# Mutating a minibinder against ribosome-binding factor A

Target, bacterial ribosome-binding factor A: MGMTQAEALAERLKQEAKRLYAPVLIRVSLEAYPNDDGADIYIYAPKKFSDMLLSKLKIAREQFLKTAKVDKDKLRIFMEDAENMSPELKERLMAEQPKE

Starting minibinder: MSELDKKIKEELLEFAEEVVEEIKEFPLTEEQVINMIDLMGDSIEKEDPDKAEEFSSLFTDVVEDFYENNKSLDELLEALEKVVDEIFN

The site on the target combines a loop, Y21, A22 and P23, with a helical surface formed by K48, F49, M52, L53 and K56. The target's R19 lies just before the loop, and K90 and M94 come from another helix. The binder meets this site with its first two helices. Helix 1 offers F15 and F26 along with several glutamates, while helix 2 lays M36, L39 and M40 against the target's nonpolar side chains.

All structures and changes in binding described here are a computer model's assessment of predicted interfaces, and none is measured. Each step makes one mutation in the parent sequence, meaning the best design up to that point, and is compared with it.

## Helix 1 and the binder's loops

Step 1, E18->W, gives a large predicted loss, and the parent sequence stays as it is. The binder's E18, in helix 1, forms a salt bridge with the target's K48. Tryptophan gives that up and lies against the target's Y21, P46 and F49, while binder L39 loses contact with Y21 and L53. A plausible reading is that the bulky ring disturbs the neighboring packing more than its own contacts can repay.

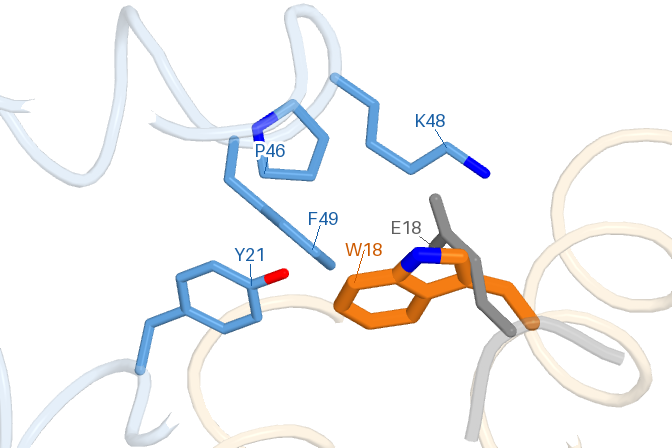
E18->W near the target's Y21, P46, K48 and F49, with the old side chain in gray, the new one in orange and target residues in blue. These views use one predicted model apiece and draw its polar contacts as dashes; the text follows the consensus of the predictions, so the two can differ.

Step 2, E25->L, leaves predicted binding about the same and is not kept. Near the end of helix 1, the glutamate pairs with the target's K90 and rests against M94, whereas leucine holds neither contact. The salt bridge therefore seems to be worth little, as is common for charged pairs that water can readily reach.

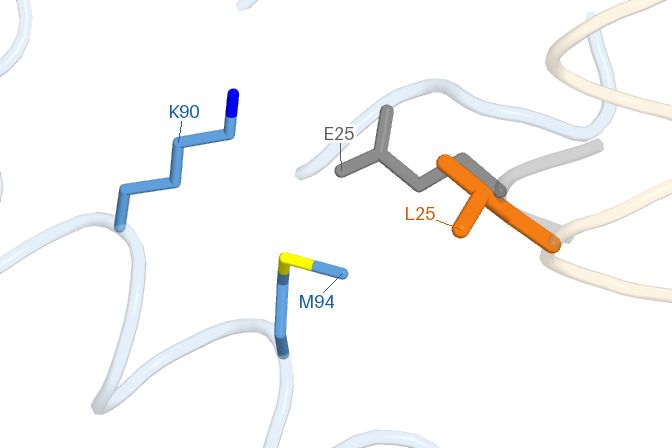
E25->L beside the target's K90 and M94.

In step 3, L28->V is predicted to bind worse, so leucine remains. This residue lies in the loop between the binder's first two helices and only grazes the target's A22. The shorter valine has no lasting contact, and the salt bridge from binder E14 to target K48 also disappears. Leucine may help position the two helices, though its faint contact does not explain the loss by itself.

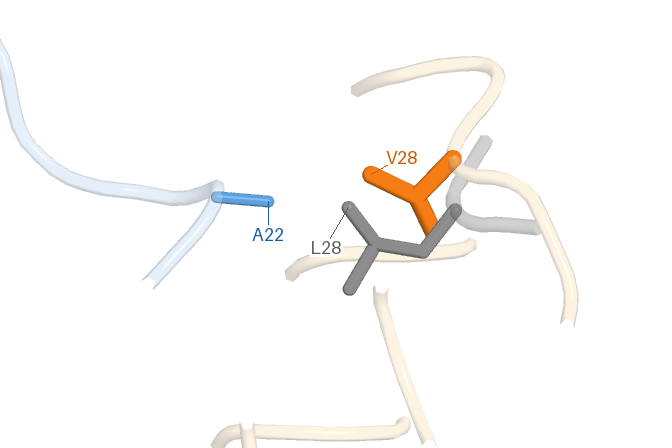
L28->V next to the target's A22.

Step 4, S72->T, is computed to be roughly neutral and is set aside. Position 72 is in a binder loop away from the site, and neither side chain keeps any hold on the target. The added methyl group has nothing there to engage.

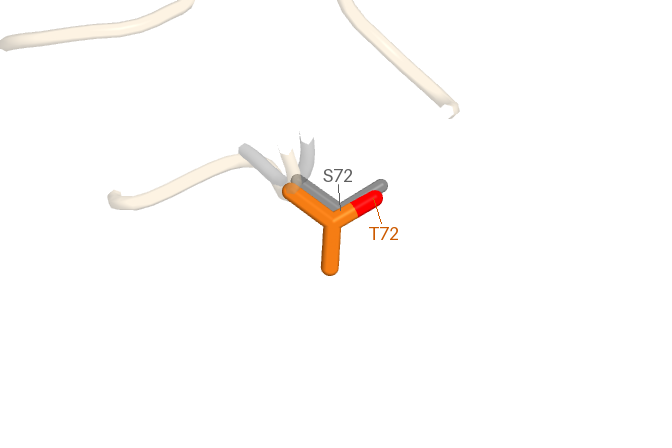
S72->T, with no target residue near enough to be drawn.

With E25->V in step 5, the modelled interaction hardly changes, and the parent sequence keeps its glutamate. Like leucine, valine gives up both the salt bridge to the target's K90 and the contact with M94. A second nonpolar replacement with no clear effect supports the idea that this position contributes little.

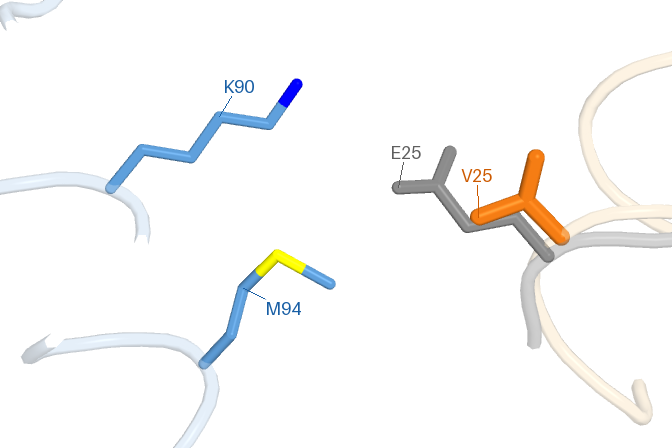
E25->V with the target's K90 and M94.

Step 6, E22->D, brings a predicted gain and becomes the new parent sequence. This helix 1 residue sits against the target's P23 both before and after the mutation. Aspartate carries the same charge on a side chain one methylene shorter, which might fit more comfortably beside the target's loop. That remains a guess, since the contacts show no difference that accounts for the gain.

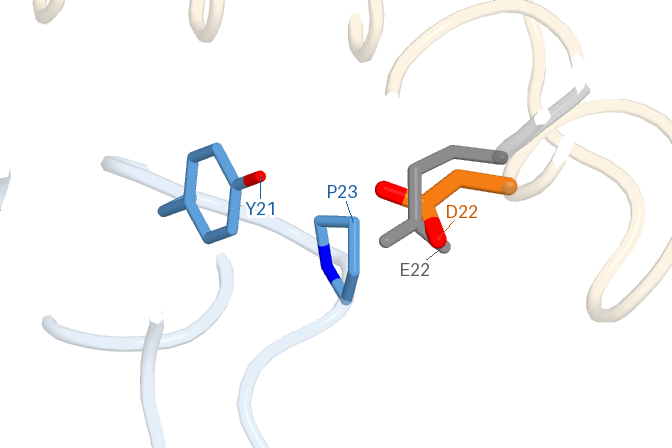
E22->D alongside the target's Y21 and P23.

## Around the target's Y21 loop and M52 helix

In step 7, L39->Y is predicted to destabilize the complex and is dropped. Binder L39 projects from helix 2 into the middle of the site, among the target's Y21, F49, M52, L53 and K56. Tyrosine keeps these partners, reaches L20 and forms hydrogen bonds to the backbone of F49 and L53. Elsewhere, however, binder F15 shifts from the target's F49 to Y21, and binder N35 loses its hydrogen bond to the backbone of target R19. Accommodating a polar hydroxyl in this largely nonpolar spot may cost more than the new bonds return.

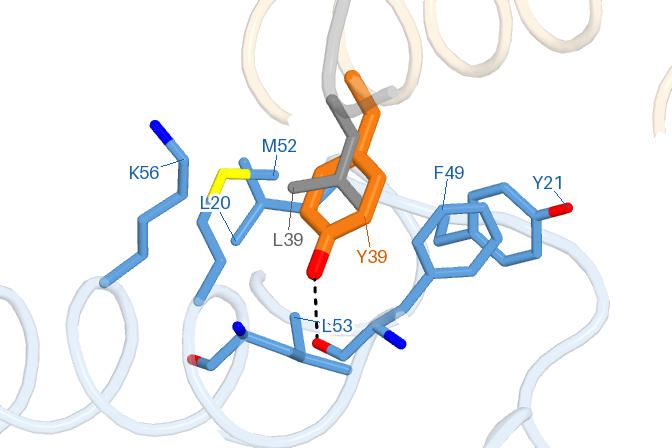
L39->Y among the target's L20, Y21, F49, M52, L53 and K56.

Step 8, D42->N, makes little difference to predicted binding and is not carried forward. The aspartate in helix 2 touches the target's M52 and forms a salt bridge with K56. Asparagine has nearly the same shape without the charge, and it retains only the M52 contact. This ion pair, too, appears dispensable when removed alone.

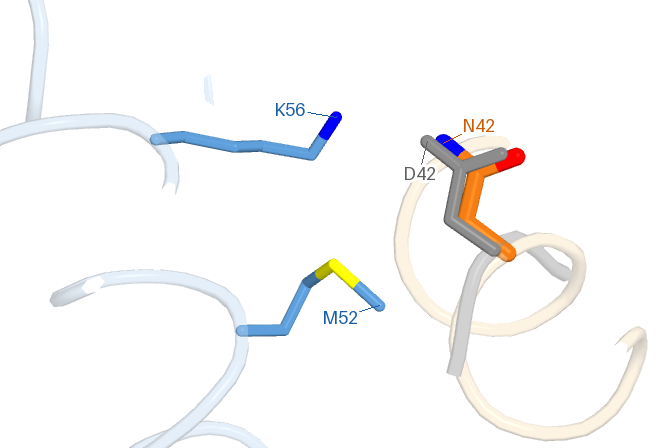
D42->N facing the target's M52 and K56.

Step 9, E18->Q, comes out about level with the parent sequence in the model, and E18 stays. Glutamine loses the salt bridge to the target's K48 and just brushes Y21 and P46. Meanwhile binder D22 gains a hydrogen bond to the target's Y21, and binder L28 settles against P23, which may offset the missing charge. Because the bridge can go without clear harm, the large predicted loss in step 1 more likely reflects the bulk of tryptophan.

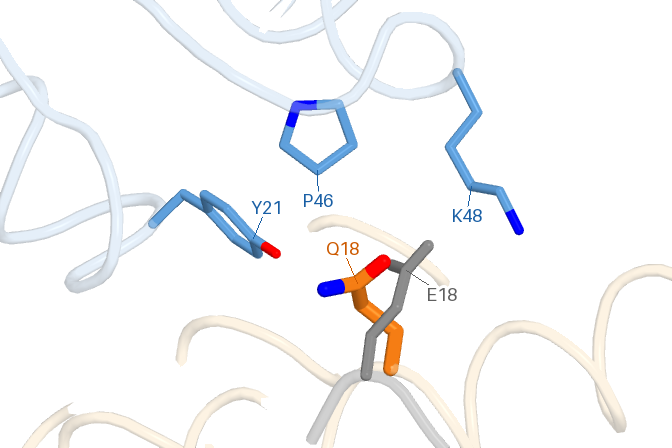
E18->Q near the target's Y21, P46 and K48.

For step 10, Q32->Y, the predicted loss is large, and the mutation is discarded. Glutamine, early in helix 2, lies against the target's A22. With tyrosine the model cannot place the binder with confidence, so there are no reliable new contacts to compare. A rigid ring may be too large for the space beside the target's loop, but the cause is uncertain.

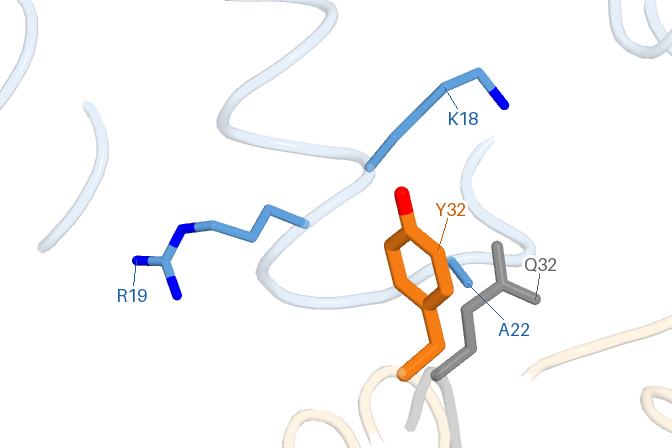
Q32->Y with the target's K18, R19 and A22.

## Helix 3 and the edges of the interface

Step 11, L58->K, has no appreciable effect on predicted binding, and the parent sequence is unchanged. The residue belongs to the binder's helix 3 and makes no persistent contact with the target as either leucine or lysine. Even an added charge seems to matter little this far from the site, though that says nothing about the stability of the binder itself.

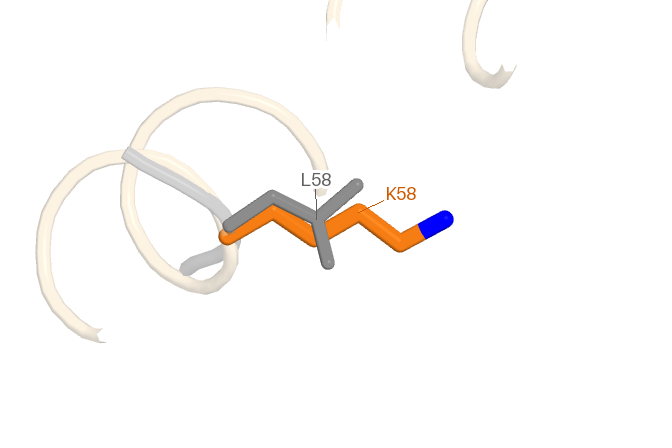
L58->K, shown without target residues because none is close by.

K46->R, in step 12, is also computed to be about neutral and is left behind. The binder's K46, toward the end of helix 2, rests on the target's M52, and arginine does the same. Both have a long aliphatic stem and a positive tip, so the exchange preserves the local chemistry and adds no new partner.

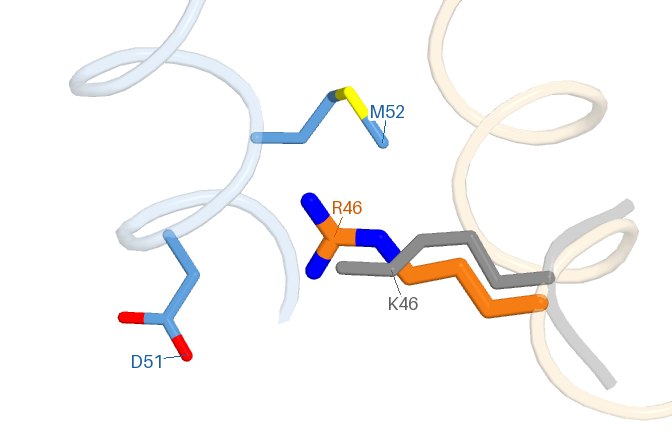
K46->R beside the target's D51 and M52.

In step 13, F26->V makes the modelled interaction weaker, so phenylalanine is retained. From the end of helix 1, its ring reaches the target's P23, M94 and Q97. Valine holds on to none of them, and the neighboring binder E25 also loses its contact with M94. The short, branched side chain probably cannot span the gap to the target, leaving this nonpolar patch uncovered.

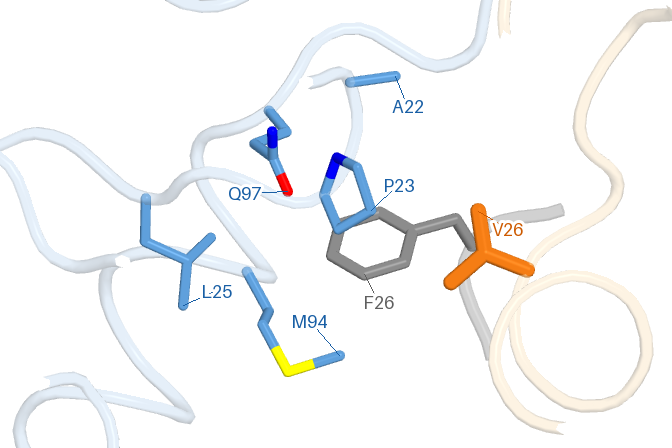
F26->V with the target's A22, P23, L25, M94 and Q97.

## Helix 2 and the end of helix 1

Step 14, S43->V, is predicted to stabilize the complex, and it joins D22 in the parent sequence. Serine in helix 2 makes only glancing contact with the target's K48 and M52. Valine packs against F49 and M52, replacing a small polar group with a compact hydrophobic one. The gain likely comes from covering more of these nonpolar side chains, one helical turn along from binder L39.

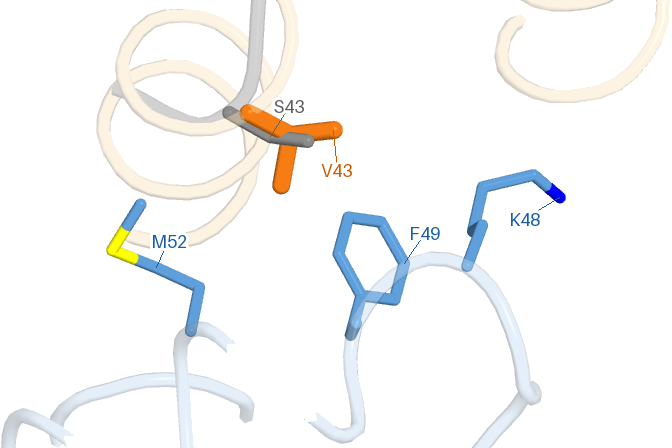
S43->V against the target's K48, F49 and M52.

After E25->Q in step 15, predicted binding is essentially where it was, and the mutation is not adopted. Glutamine preserves the contact with the target's M94 but cannot form the salt bridge to K90. Together with the leucine and valine variants, this suggests that neither interaction of binder E25 is decisive.

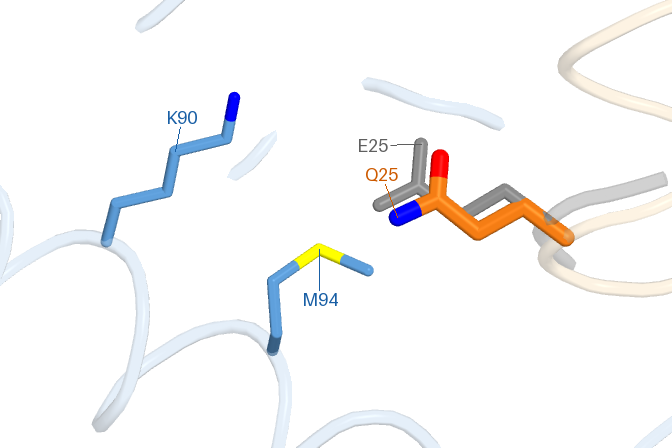
E25->Q next to the target's K90 and M94.

Step 16, F26->M, yields neither a clear predicted gain nor a loss, and F26 stays. Methionine still reaches the target's P23, although both it and binder E25 are out of contact with M94. Valine in step 13 loses P23 as well and is predicted to bind worse. The comparison suggests that this position needs enough nonpolar length to reach the proline, while an aromatic ring and the M94 contact are optional.

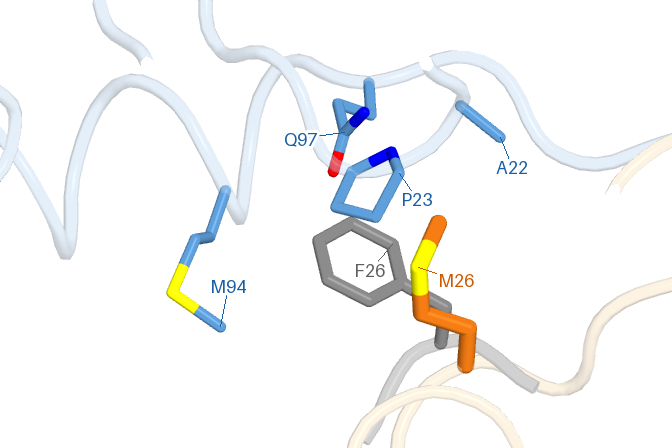
F26->M near the target's A22, P23, M94 and Q97.

In step 17, K46->S leaves the modelled interaction about as strong as before and is not taken up. Shortening this binder side chain to serine removes its contact with the target's M52. Since arginine and serine both fare much like lysine, the contact appears to be peripheral, perhaps because binder L39, D42 and V43 already lie against that methionine.

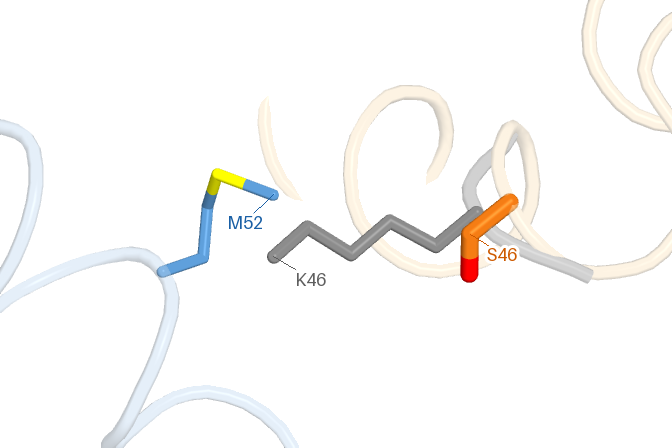
K46->S beside the target's M52.

Step 18, L39->F, is predicted to bind about as well as the parent sequence, which keeps its leucine. Phenylalanine meets the same target residues, Y21, F49, M52, L53 and K56. Around it, binder F15 picks up the target's Y21, F26 picks up Q97 and D42 packs against K56, while M40 loses K48. The site evidently has room for a ring in the model, which points to the hydroxyl as the likelier problem with tyrosine in step 7. That comparison is imperfect, because only this variant carries V43.

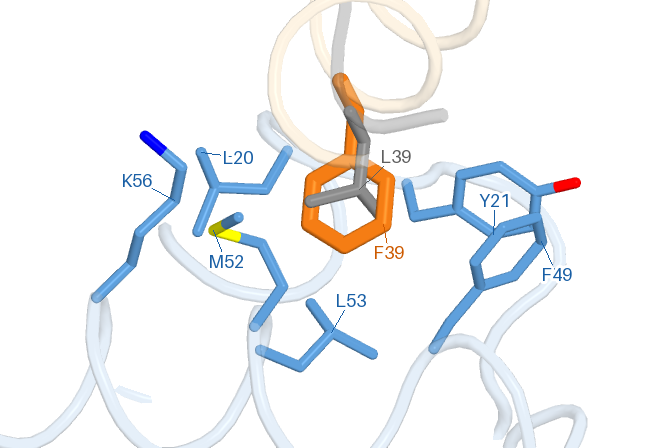
L39->F surrounded by the target's L20, Y21, F49, M52, L53 and K56.

## The resulting complex

The best design overall carries E22->D and S43->V. It is predicted to bind far better than the starting minibinder, and its interface is modelled with confidence.

Final sequence: MSELDKKIKEELLEFAEEVVEDIKEFPLTEEQVINMIDLMGDVIEKEDPDKAEEFSSLFTDVVEDFYENNKSLDELLEALEKVVDEIFN

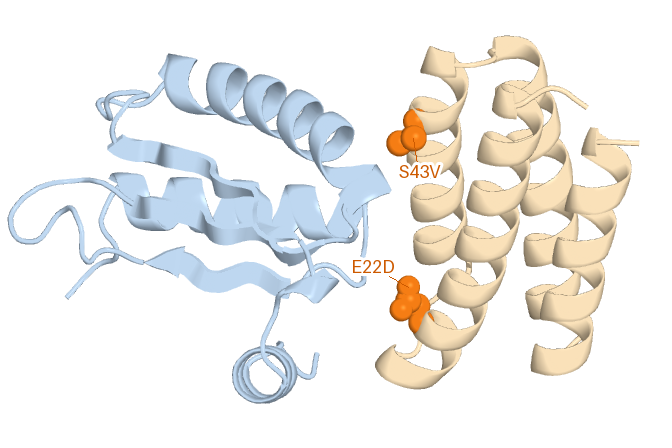
The whole final complex, with the target in pale blue, the binder in pale orange and the mutated side chains D22 and V43 as orange spheres.

## What this target wants from a binder

The predictions favor nonpolar coverage of the target's Y21, F49, M52 and L53. Binder position 39 is central to it and accepts leucine or phenylalanine, while position 43 does better with valine than with serine. Binder F15, M36 and M40 complete this surface, and N35 bonds to the backbone of target R19, although none of these is tested by mutation.

Around the target's A22 and P23, the model prefers a long hydrophobic side chain at binder position 26, either phenylalanine or methionine. It also favors aspartate over glutamate at 22 and leucine over valine at 28, for reasons the contacts leave unclear.

The salt bridges from binder E18, E25 and D42 to the target's lysines can each be given up singly with little predicted cost, and positions 46, 58 and 72 tolerate the changes tried. The predictions argue against tryptophan at 18, tyrosine at 32 or 39, and shortening 26 or 28 to valine. Extra contacts alone do not ensure a predicted gain, and the additions most worth seeking appear to be compact nonpolar ones that leave the surrounding interface in place.